# A helical minibinder on the methionine-rich face of an SCP2 domain

The binder covers a largely helical, methionine-rich patch on a bacterial SCP2 domain-containing protein, bordered by a strand and a few polar side chains. It is a 67-residue minibinder that meets this surface with helices 1 and 3.

Target sequence: MSLQILTDRITSILGTDSGLDATIKFKTDEGYVFIDSKVVPHTISNLDEDAECTFDVSVKNALKLLEGDLNPMMALMTGKLKIEGDMGVAMTIAKRFGGK

Starting binder: SIKRRVENIFELLLLMGRKYMKDKRLYRRFAREGRRLIKNGKYEEALELQEDFAKTLIADIEELKAQ

In silico complex, binder last:
Amino acid sequence: MSLQILTDRITSILGTDSGLDATIKFKTDEGYVFIDSKVVPHTISNLDEDAECTFDVSVKNALKLLEGDLNPMMALMTGKLKIEGDMGVAMTIAKRFGGK
Amino acid sequence: SIKRRVENIFELLLLMGRKYMKDKRLYRRFAREGRRLIKNGKYEEALELQEDFAKTLIADIEELKAQ
Repeated sequence: MSLQILTDRITSILGTDSGLDATIKFKTDEGYVFIDSKVVPHTISNLDEDAECTFDVSVKNALKLLEGDLNPMMALMTGKLKIEGDMGVAMTIAKRFGGK
Repeated sequence: SIKRRVENIFELLLLMGRKYMKDKRLYRRFAREGRRLIKNGKYEEALELQEDFAKTLIADIEELKAQ
């Protein structure tokens, strides 16, 4: 249920052509959201695939980040968010998803 | 591992700090000291330095948004 809410929210934010040109994975306590934004329309699935950038985060905290209720830097410092892979991609994603 | 966590946070803070940090001398000191601590395997000290720097960086970012 919550994973689908997260998946739907990400789908809505990105649209069919976000211009991100990256592969991104959210690794959560409820499963995965994998995004291939290198194709149009973007593919989004709940499969565990290799990505250029992986966000290890709970569904609850992921939703808070997307809603602006949790600062991404504070999430990193407190261990609520772990980021692996390409940090340039991570910054680009944080700008798009954080809205701030 | 704590090593990987510290290294990933450091890279992010360097990228964001270069872009948003108002105090360039503080940024350069952070970069220099952060590298030294990581090189010497002092990961918990590096994390503490990163937490302090992140607080200043967050404040600078929030001030920019308010303008």

The patch includes target Met73, Met74, Met77, Met87 and Met91, with Asn71, Glu84 and Lys95 around it. Every residue numbered above 70 belongs to the target, and every change is in the binder. Each mutant is made from and compared with the baseline, the best design so far. All structures and binding effects are computed, not measured, and may be mistaken.

## Along helix 1

The first mutant combines Leu15Ala and Glu62Gly. Leu15 rests against target Met87 and Met91, while Glu62, on helix 3, only grazes Asn71. The result is a poorer predicted binder, with no reliable placement on the target. Alanine may cover too little of the methionines and glycine may loosen its helix, but the effects cannot be separated.

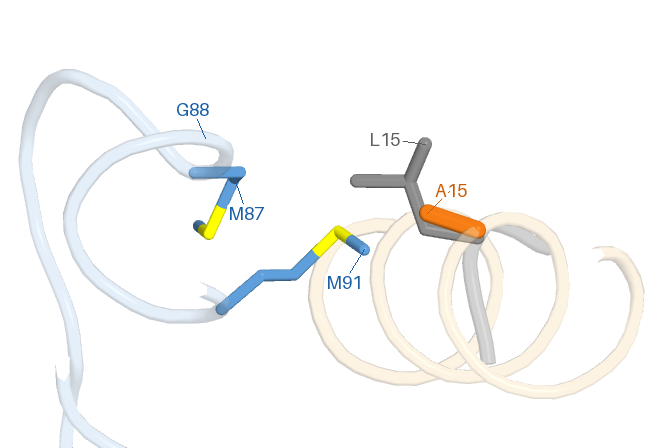
Leu15Ala near target Met87, Gly88 and Met91, with the old side chain gray, the new one orange and target residues blue. The close-ups each come from a single predicted structure, whose polar contacts are dashed; only those that persist from model to model count as bonds in the text.

Arg5Thr replaces an arginine that hydrogen-bonds to the backbone of target Leu76 and Met77. This mutant is a poorer predicted binder, and its pose is uncertain. Threonine is probably too short to reach those backbone groups.

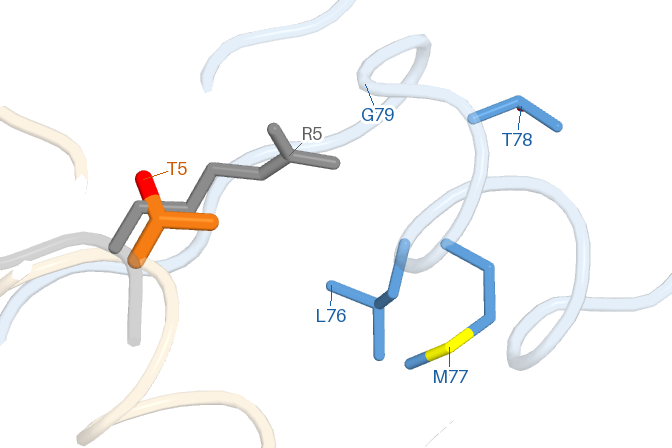
Arg5Thr beside target Leu76, Met77, Thr78 and Gly79.

Leu13Pro alters a residue lying against target Met73. It gives a poorer predicted binder with no dependable pose. Proline lacks the amide hydrogen needed within a helix, so it likely disturbs helix 1 as well as removing the leucine contact.

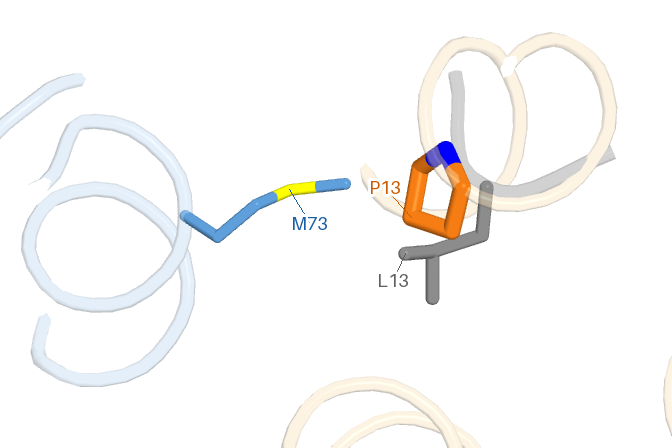
Leu13Pro laid onto the earlier design's pose, beside target Met73.

Lys19Glu reverses a positive charge that sits close to target Lys95. The mutant is a better predicted binder and becomes the baseline. Glu19 forms a salt bridge with Lys95 and leans on Met91, so the gain plausibly comes from turning repulsion into attraction.

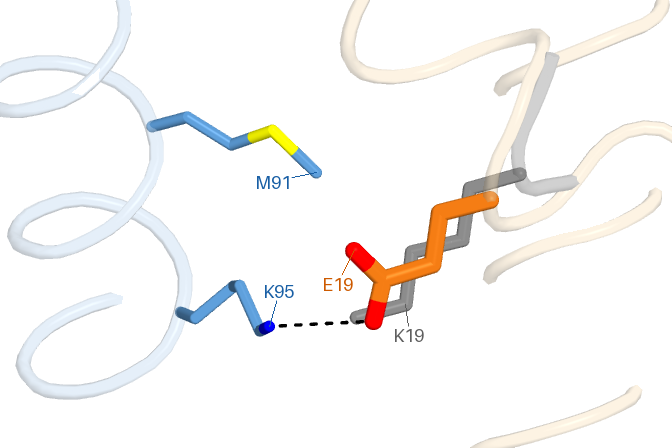
Lys19Glu with target Met91 and Lys95.

Leu15Val shortens a side chain that, in this baseline, contacts target Met87. What comes out is a far poorer predicted binder that cannot be placed with confidence. Valine has less reach and suits a helix less well than leucine, and either could matter.

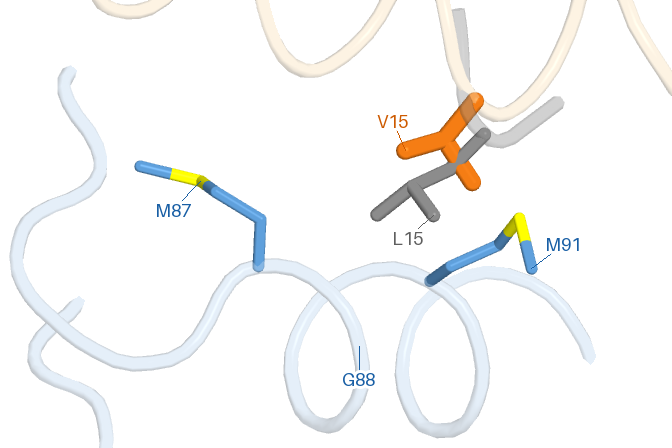
Leu15Val near target Met87, Gly88 and Met91.

Arg4 makes a salt bridge with Glu84 on the target's strand, and Arg4Ala trims it to a methyl group. This is a poorer predicted binder. Ala4 has no persistent contact, and binder Asn8 also loses its hydrogen bond to Glu84, suggesting that the arginine organizes a small polar network.

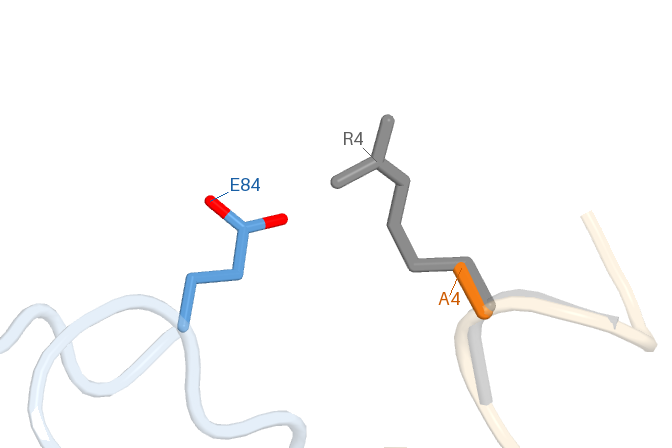
Arg4Ala opposite target Glu84.

## Helix 3 and its neighbors

Glu11Ala comes paired with Lys65Asn. Glu11 lies on target Met87, and Lys65, near the end of helix 3, touches Lys100. Together they make a poorer predicted binder. Ala11 still meets Met87, whereas Asn65 finds no regular partner. Either shortened side chain, or the loss of either charge, could be responsible.

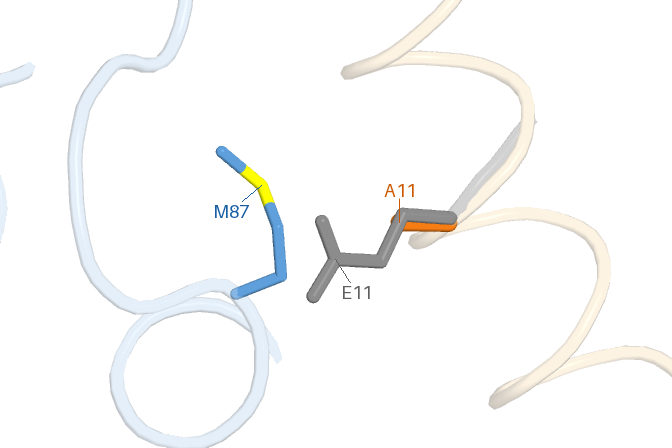
Glu11Ala against target Met87.

Leu57Ile moves the branch point of a side chain touching target Met73. Predicted binding is about the same, and the baseline keeps leucine. Ile57 also reaches Met73, and although binder Lys65 leaves Lys100, that contact appears to count for little.

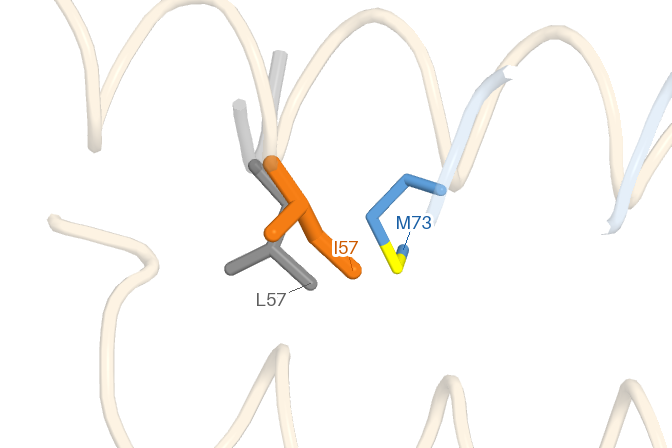
Leu57Ile against target Met73.

The next mutant carries Leu15Asp and Ile58Thr. Leu15 covers target Met87, while Ile58 sits against Asn71, Met73 and Met74. It is a far poorer predicted binder, without a trustworthy pose. Both changes put polar groups where hydrocarbon met methionine, which is probably costly, though neither can be singled out.

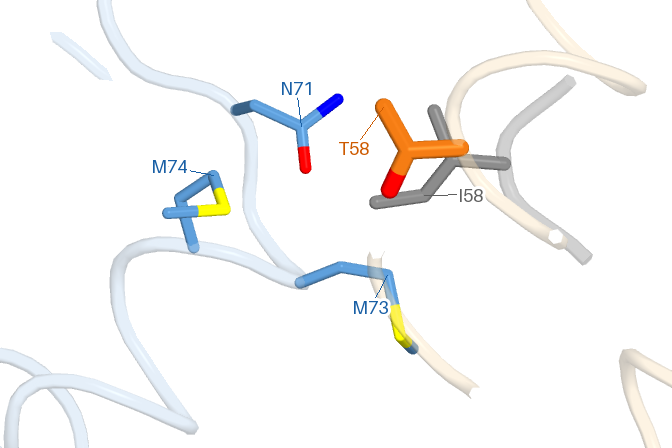
Ile58Thr beside target Asn71, Met73 and Met74.

Glu51Met and Ile61Glu both fall on helix 3, where Glu51 lies against target Met77 and Ile61 just brushes Met73. The pair yields a better predicted binder, and both changes enter the baseline. Met51 keeps the Met77 contact, while Glu61 has no lasting one. Methionine may suit that greasy neighbor better than a carboxylate, and glutamate may suit a more exposed site, but their shares are unknown.

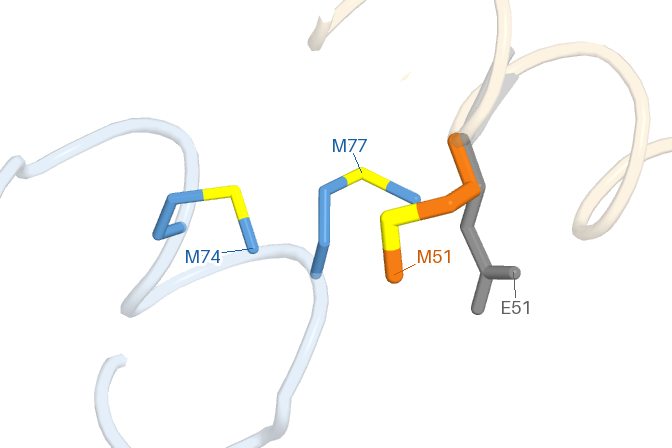
Glu51Met with target Met74 and Met77.

Ile58Glu introduces a charge where isoleucine meets target Asn71, Met73 and Met74. The mutant is a poorer predicted binder. Glu58 hydrogen-bonds to Asn71 but gives up both methionines, and binder Ala54 comes off Met77. Lys65 gains a bond to the backbone of target Gly98, yet the new polar contacts apparently do not repay the lost packing.

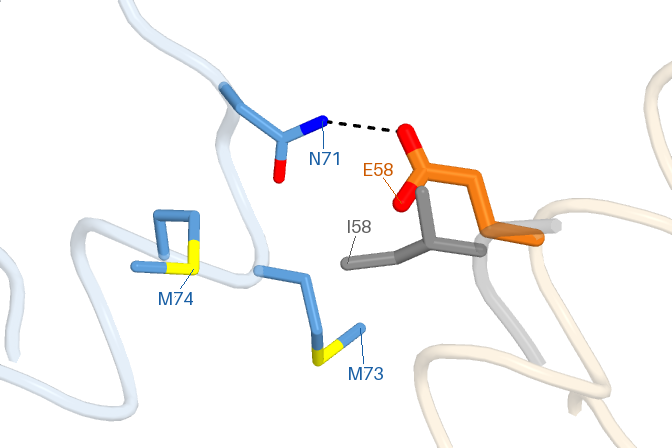
Ile58Glu beside target Asn71, Met73 and Met74.

## Around target Met77

Arg5Tyr is combined with Glu11Arg. Arg5 bonds to the backbone of target Leu76 and Met77, and Glu11 touches Met87. This combination is a far poorer predicted binder. Tyr5 bonds to the backbone of Leu76 and Gly79, Arg11 stays on Met87, and binder Ala54 loses Met77. The ring may shift how the binder sits around Met77, although the charge reversal could also contribute.

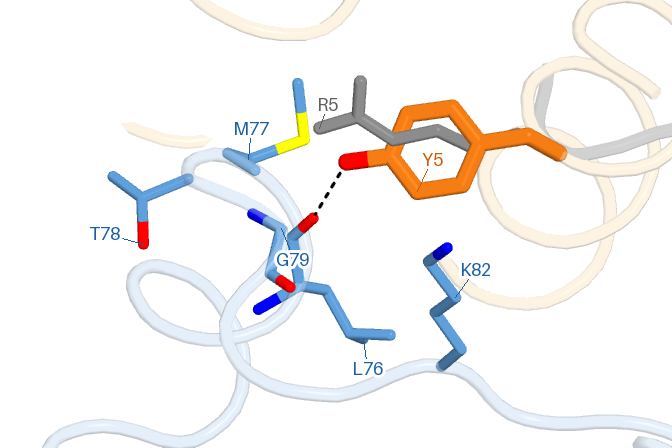
Arg5Tyr with target Leu76, Met77, Thr78, Gly79 and Lys82.

Arg4Ile and Ile9Tyr change the salt-bridge partner of target Glu84 and a residue resting on Met77. They produce a far poorer predicted binder. Ile4 holds no contact, while Tyr9 touches Leu76 and Met77. Binder Arg5 loses its backbone bonds and Gln50 leaves Met77, though Leu15 gains Met91 and Glu61 bonds to Asn71. Crowding by tyrosine may compound the loss of an arginine that Arg4Ala already marks as useful.

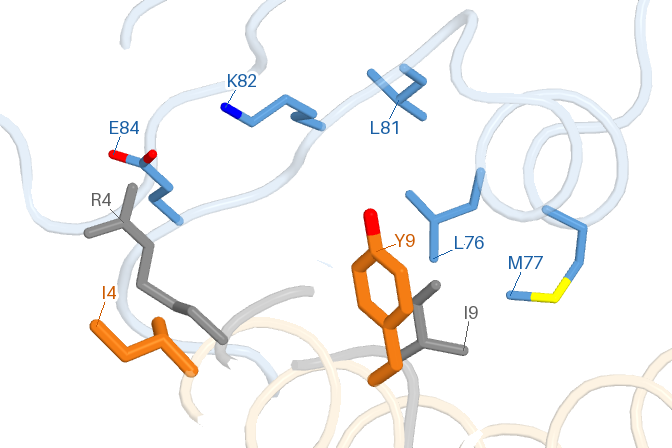
Ile9Tyr and Arg4Ile with target Leu76, Met77, Leu81, Lys82 and Glu84.

Tyr20Gln accompanies Gln50Tyr. Tyr20 skims target Met91 and Lys95, and Gln50 lies on Met77. The outcome is a far poorer predicted binder. Gln20 makes no stable contact and Tyr50 hardly reaches Met77. Binder Leu12 loses Met91 as Leu15 gains it, and Ala54 loses Met77. Both helices seem to settle differently, but the contacts do not reveal which change causes this.

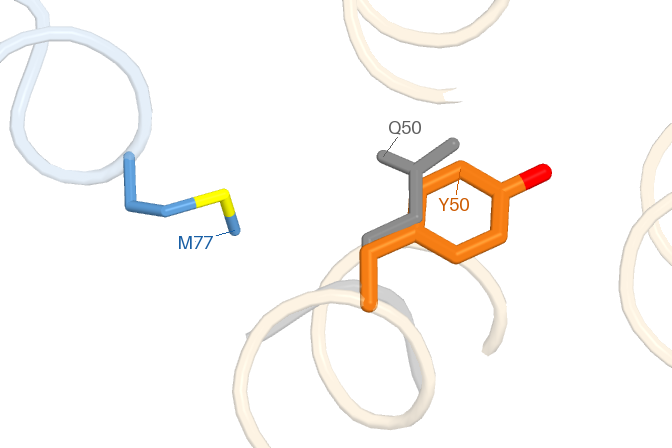
Gln50Tyr beside target Met77.

## Between target Met73 and Met87, and the flanking contacts

Leu12Phe puts an aromatic ring where leucine touches target Met87 and Met91. This mutant is a far better predicted binder and takes over as the baseline. Phe12 keeps both methionines and also reaches Met73, Leu76, Ile83 and Ala90, apparently filling a hydrophobic hollow that leucine leaves partly empty. Nearby, binder Ile9 gains Leu76, Leu57 gains Met73 and Glu61 bonds to Asn71, while Glu19 slips off Met91 and Ala54 off Met77.

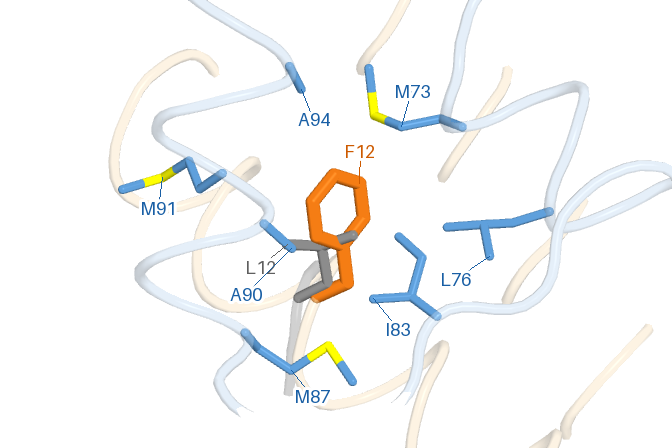
Leu12Phe among target Met73, Leu76, Ile83, Met87, Ala90, Met91 and Ala94.

Asn8Leu is made together with Glu19Gln. Asn8 hydrogen-bonds to target Glu84 and the Ile83 backbone and touches Met87, while Glu19 pairs with Lys95. The double mutant is a poorer predicted binder. Leu8 retains only Met87, and Gln19 merely grazes Met91 and Lys95. Lost polar interactions at either site, or both, are the likely cause.

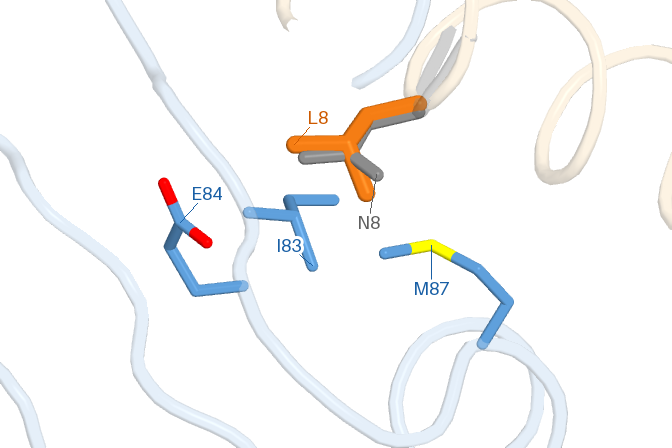
Asn8Leu with target Ile83, Glu84 and Met87.

Leu57Ile returns on the Phe12 baseline, where Leu57 again contacts target Met73. It is about as good a predicted binder as the baseline and is not carried forward. Ile57 holds Met73 while Glu61 loses its bond to Asn71, which suggests that either isomer serves and that this bond is minor.

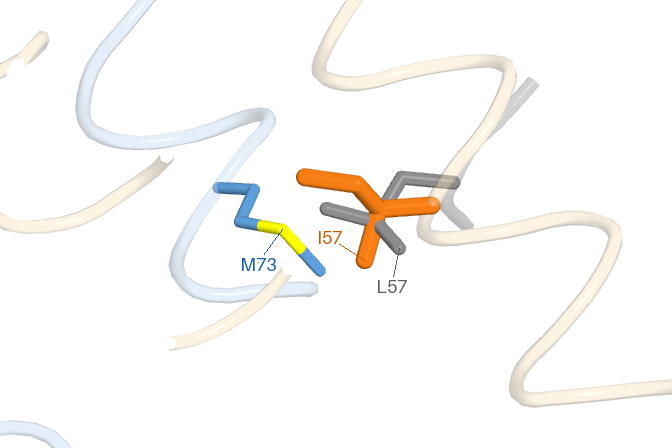
Leu57Ile next to target Met73.

## The whole interface

The best design carries Leu12Phe, Lys19Glu, Glu51Met and Ile61Glu. It is a far better predicted binder than the start, with a confidently modelled interface.

Final binder: SIKRRVENIFEFLLLMGREYMKDKRLYRRFAREGRRLIKNGKYEEALELQMDFAKTLIADEEELKAQ

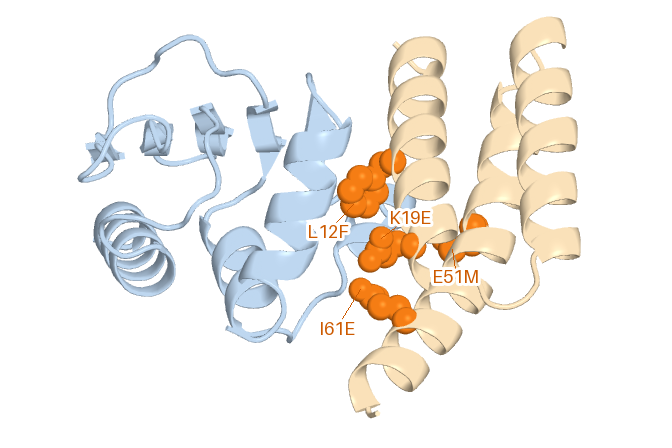
The final complex, with the target pale blue, the binder pale orange and side chains that differ from the start as orange spheres.

The predictions favor a hydrophobic center built on binder Phe12, whose ring spans the space between target Met73, Met87 and Met91. Ile9, Leu13, Leu15 and Met16 extend that surface along helix 1. On helix 3, Gln50 and Met51 cover target Met77, Ile58 covers Met73 and Met74, and position 57 accepts leucine or isoleucine.

Around this center, they favor matched polar partners: glutamate at 19 for target Lys95, arginine at 4 for Glu84, and arginine at 5 for the backbone of Leu76 and Met77. Asn8 bonds to the target's strand, although its value, like that of Met51 and Glu61, is seen only in paired changes.

The predictions argue against proline within helix 1, a positive charge facing target Lys95, a smaller side chain at 15 and a polar one at 58. Nor is aromatic bulk favored everywhere: the mutants with tyrosine at 5, 9 or 50, each alongside a second change, are all far poorer predicted binders.